# Designing a minibinder against a DUF4325 protein

The target is a DUF4325 domain-containing protein from Methylobacteriaceae.

Target sequence: MVIRIIDIVPGADTGTQGNIVYLCLKKLLETNHVVIVSFEDIETATSSFVNAAFVQLLDVLSFLEFKDRIKVTKSGKQINDMIKTRMLQESSKIAA

Starting binder: SDLDELKAQIAELEEAKKQVTKPADLAKVEAQIAEAKKAYEAMKEAYEAGNFNENDLFVYSLLKQYLMIQIKKARILIKYFIAKNQ

All structures and outcomes here are computed predictions, and none has been checked by experiment.

## Variant 1

What do A42P, L63K and Y66W do to the binder? A42 in helix 2 makes no lasting target contact, while in helix 3, L63 rests against target K67 and Y66 against target F63, L64 and S91.

The modelled interaction gets much weaker, so the starting design remains the incumbent, the best so far. The variant cannot be placed reliably. Proline may disrupt helix 2, lysine may repel target K67, and tryptophan may crowd its neighbours.

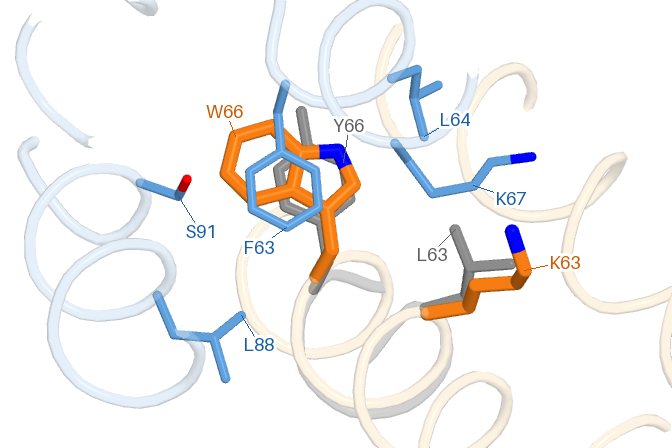
Y66W and L63K overlaid on the earlier pose, with old side chains gray, new ones orange and target F63, L64, K67, L88 and S91 blue. Only one of the repeated predictions is pictured each time, with dashes for its possible hydrogen bonds; the discussion ignores those that don't recur across predictions.

## Variant 2

Does A39G matter, given that this helix 2 alanine only grazes target L64?

It is predicted to impair binding and is dropped. The binding pose becomes uncertain. Glycine may loosen the helix in this particular sequence, but so light a contact explains little.

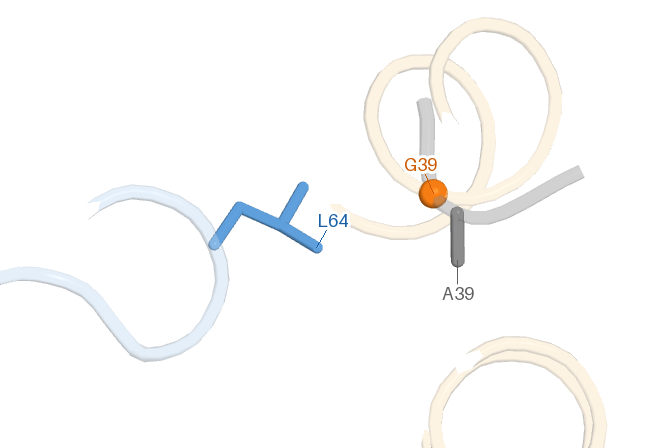
A39G beside target L64.

## Variant 3

How does the binder fare with D2E, M43F and N55Q? Of the original residues, only N55 in helix 3 reaches the target, brushing K71 and V72.

The set is predicted to improve binding and becomes the incumbent. Q55 brushes only target V72, and E2 and F43 form no lasting contacts. Elsewhere, binder Q70 gains a hydrogen bond to the backbone of target S91. The helix may sit a little differently, though no single substitution can be credited.

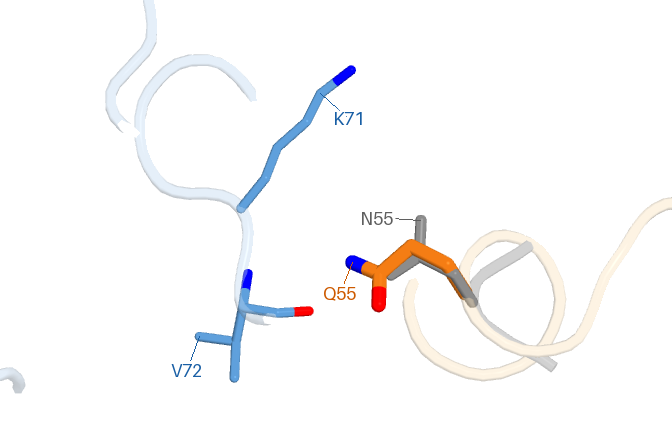
N55Q near target K71 and V72.

## Variant 4

What follows from E35D, Q55E, F58H and I69L? Binder E35 and Q55 lightly touch target L64 and V72, respectively. F58 lies against target N80 and K84, and I69 against target L88 and S92.

The combination is predicted to be very damaging and is discarded. No dependable pose emerges. Histidine offers less nonpolar surface than phenylalanine, and leucine branches differently from isoleucine, so packing may suffer at either site.

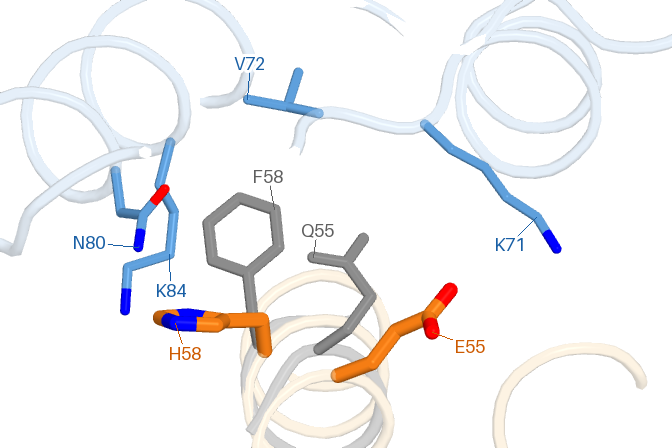
F58H and Q55E overlaid on the earlier pose, with target K71, V72, N80 and K84.

## Variant 5

What happens with A8R, N51Q, N53T and Q65E? The first three positions, in helix 1 and a loop, have no regular target partner, while Q65 in helix 3 leans on target L88.

The modelled interaction gets stronger, and all four are carried forward. E65 keeps the contact with target L88 and adds a salt bridge to target K84. That charge pairing is a plausible cause, although it is not tested alone.

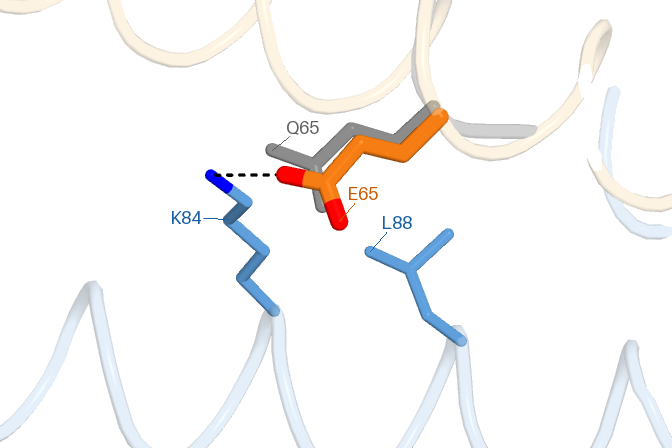
Q65E with target K84 and L88.

## Variant 6

How does helix 3 respond to L63Q, Y66W and K73Y? L63 meets target K67, and Y66 meets target F63, L64 and S91. K73 hydrogen-bonds to the target backbone at S91 and K93 and lies against I94.

Predicted binding falls sharply, and the incumbent stays. With no trustworthy pose, the cause is uncertain. Tyrosine lacks the charged amino group that suits backbone carbonyls, and the other substitutions may disturb nonpolar packing.

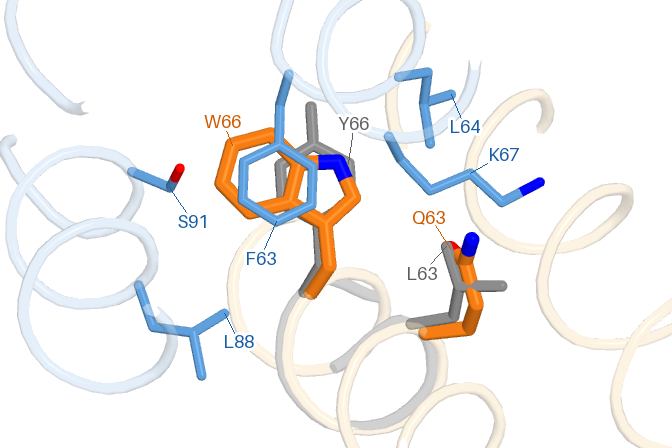
Y66W and L63Q overlaid on the earlier pose, with target F63, L64, K67, L88 and S91.

## Variant 7

Does L77I make a difference at a helix 3 position with no persistent target contact?

This single substitution is predicted to be advantageous and joins the incumbent. I77 now just reaches target I94. Its different branching may extend the nonpolar edge of the interface, though the contact is slight.

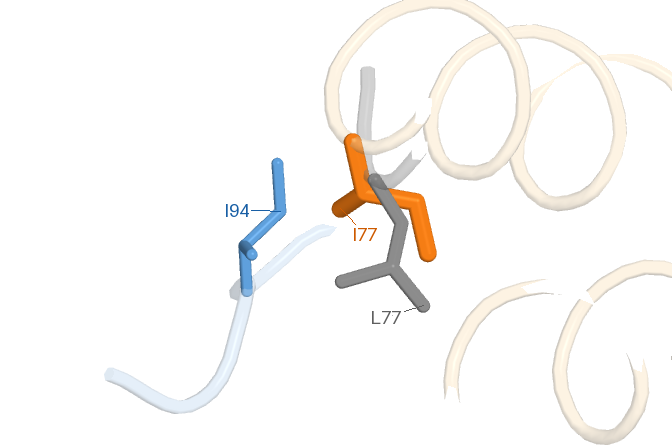
L77I next to target I94.

## Variant 8

What comes of L6A in helix 1, K22V in a loop and A24E in helix 2? None of the old residues engages the target consistently.

The modelled interaction is essentially unchanged, so the incumbent is retained. The new residues also stay off the target, which probably explains the tolerance. Binder V59 loses its contact with target K67 at no evident net cost.

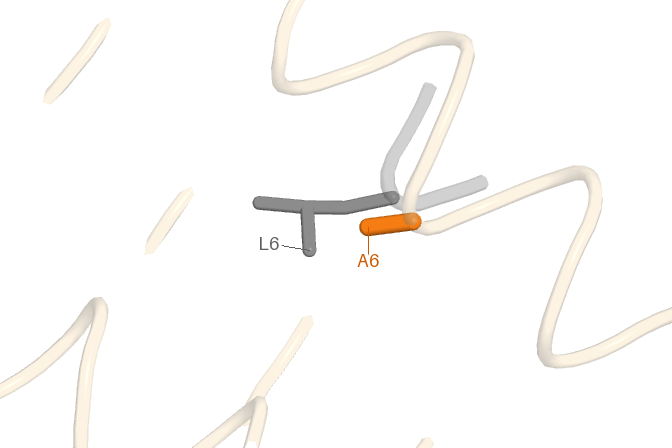
L6A, with no target residue near enough to show.

## Variant 9

What is the effect of Q55M, V59D and Y66N in helix 3? Q55 skims target V72, V59 rests on target K67, and Y66 covers target F63, L64 and S91.

Together they are predicted to impair binding severely and are rejected. The binder finds no convincing placement. Asparagine probably cannot replace the broad surface of an aromatic ring, and aspartate puts a charge where a nonpolar group sat.

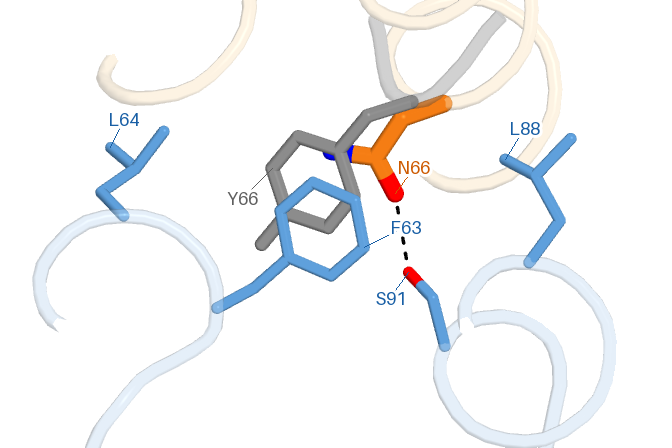
Y66N with target F63, L64, L88 and S91.

## Variant 10

Do A34E in helix 2, F52Y in a loop and L67V in helix 3 change anything? All three positions lack a stable target contact.

They make the modelled interaction stronger, giving a new incumbent. The replacements form no stable contacts either, so direct interactions do not explain the gain.

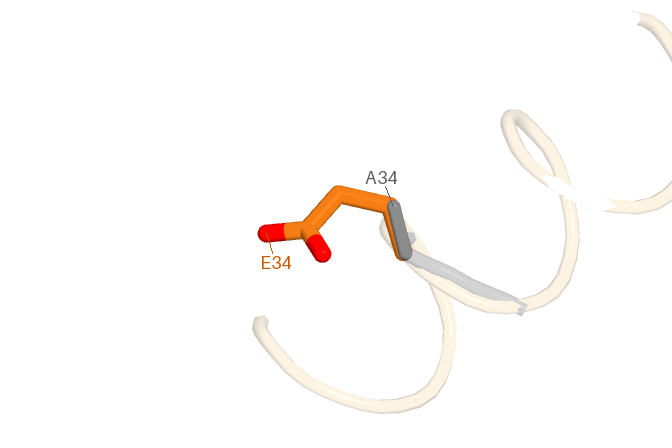
A34E, with no target residue within drawing range.

## Variant 11

What does L62T do alone? This helix 3 leucine nestles among target F63, K84 and L88.

The substitution is predicted to be highly damaging and is not kept. The complex has no reliable arrangement. Threonine is shorter, more polar and branched nearer the backbone, so it probably cannot fill this largely hydrophobic site as leucine does.

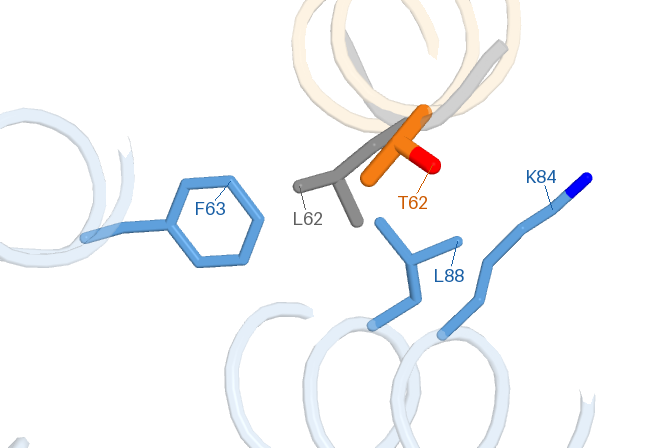
L62T overlaid on the earlier pose, among target F63, K84 and L88.

## Variant 12

How do E35Q, A39L, F58A and K73R play out? Binder E35 and A39 graze target L64, and F58 contacts target N80. K73 bonds to the target backbone at S91 and K93 while resting on S92 and I94.

The incumbent stands, as the modelled interaction gets far weaker. No pose is well supported. Alanine removes an aromatic surface, while leucine and arginine add bulk that may not fit; any of these could contribute.

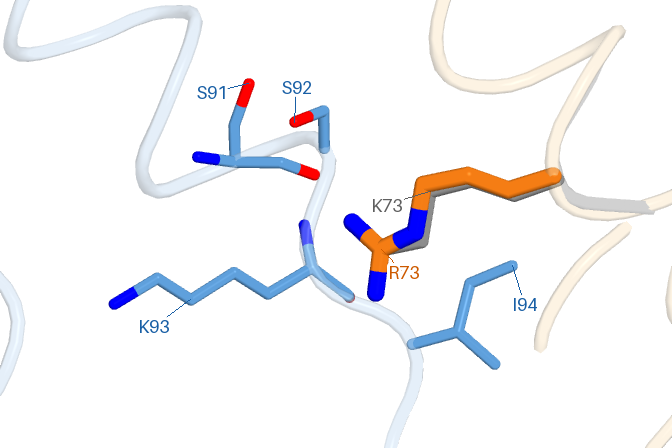
K73R overlaid on the earlier pose, with target S91, S92, K93 and I94.

## Variant 13

What if A39G returns, now with I82V and N85H? A39 still grazes target L64, and the other two, near the end of helix 3, have no regular target partner.

The set is predicted to be tolerated, with no clear gain, and the incumbent holds. G39 keeps the light touch on target L64. Given variant 2, the cost of glycine here seems to depend on the rest of the sequence.

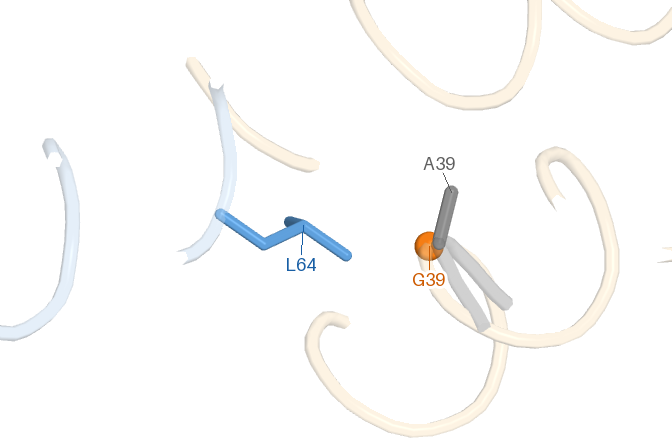
A39G near target L64.

## Variant 14

Where do E35A, S61D, Y66F and K73D lead? E35 brushes target L64, and S61 hydrogen-bonds to target K84. Y66 sits against target F63, L64 and S91, and K73 engages the target from S91 to I94.

A large loss of binding is predicted, and the variant is set aside. Its placement is unresolved. Aspartate at 73 cannot donate lysine's hydrogen bonds, a likely cost, but the hydroxyls lost at 61 and 66 may also matter.

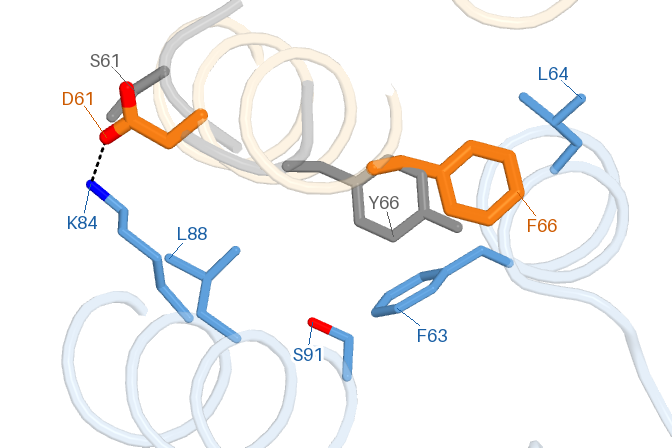
Y66F and S61D with target F63, L64, K84, L88 and S91.

## Variant 15

What results from L62I, Y66H and I76Y along helix 3? L62 contacts target F63, K84 and L88; Y66 contacts target F63, L64 and S91; and I76 rests on target I94.

The modelled interaction weakens greatly, leaving the incumbent in place. No clear pose survives. Isoleucine at 62 branches near the backbone as threonine does, hinting that shape matters, although the smaller ring at 66 or added bulk at 76 could equally be responsible.

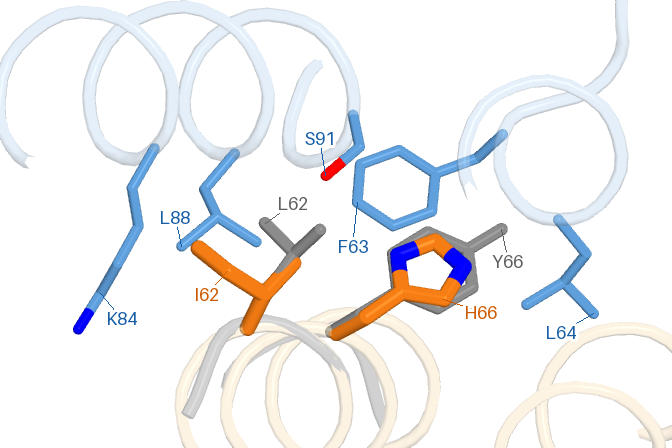
L62I and Y66H overlaid on the earlier pose, with target F63, L64, K84, L88 and S91.

## Variant 16

How do F58A, L63R and Q70Y affect the complex? F58 touches target N80, L63 lies along target K67, and Q70 hydrogen-bonds to the backbone of target S91.

They are predicted to impair binding heavily and are not adopted. The binder's position becomes uncertain. Arginine may repel target K67, while the other substitutions may cost packing and a hydrogen bond.

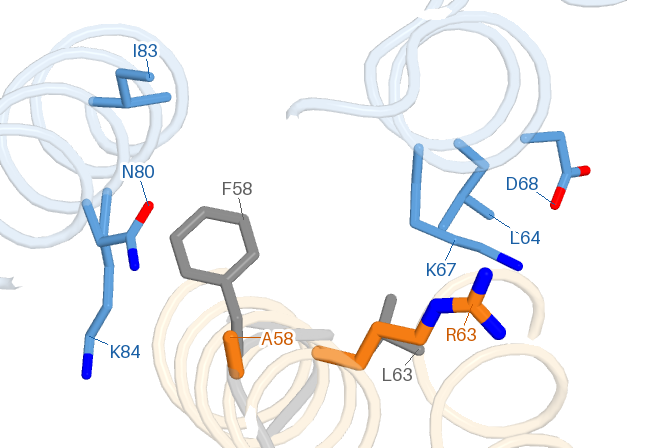
F58A and L63R overlaid on the earlier pose, with target L64, K67, D68, N80, I83 and K84.

## The resulting design

Variant 10 is the best overall, with much stronger predicted binding than the start and a confidently modelled interface. It carries D2E, A8R, A34E, M43F, N51Q, F52Y, N53T, N55Q, Q65E, L67V and L77I.

Final binder: SELDELKRQIAELEEAKKQVTKPADLAKVEAQIEEAKKAYEAFKEAYEAGQYTEQDLFVYSLLKEYVMIQIKKARIIIKYFIAKNQ

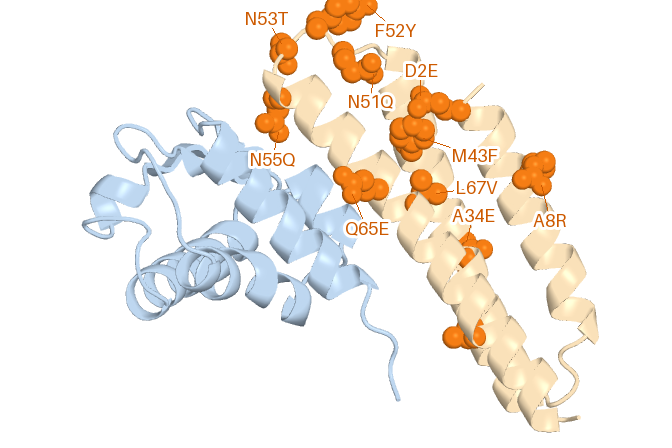
The final complex, with the target pale blue, the binder pale orange and side chains that differ from the start as orange spheres.

## What this target wants

The predictions favor a largely nonpolar face on binder helix 3. The clearest case is leucine at 62, against target F63, K84 and L88, where threonine alone is very damaging. Around it, the preferred design has aromatic F58 on target N80 and Y66 on target F63, L64 and S91. Aliphatic V59 and L63 meet target K67, I69 meets target L88 and S92, and I76 meets target I94, with isoleucine favored over leucine at 77.

Polar partners complete the modelled interface. Binder S61 and E65 offer a hydroxyl and a negative charge to target K84. Binder Q70 and K73 hydrogen-bond to the target backbone at S91, and K73 also at K93.

The predictions argue against a small polar residue at 62. They also disfavor positive charge at 63 and replacing F58, Y66 or K73, though that evidence comes only from combined substitutions. Positions away from this face generally leave more room for change.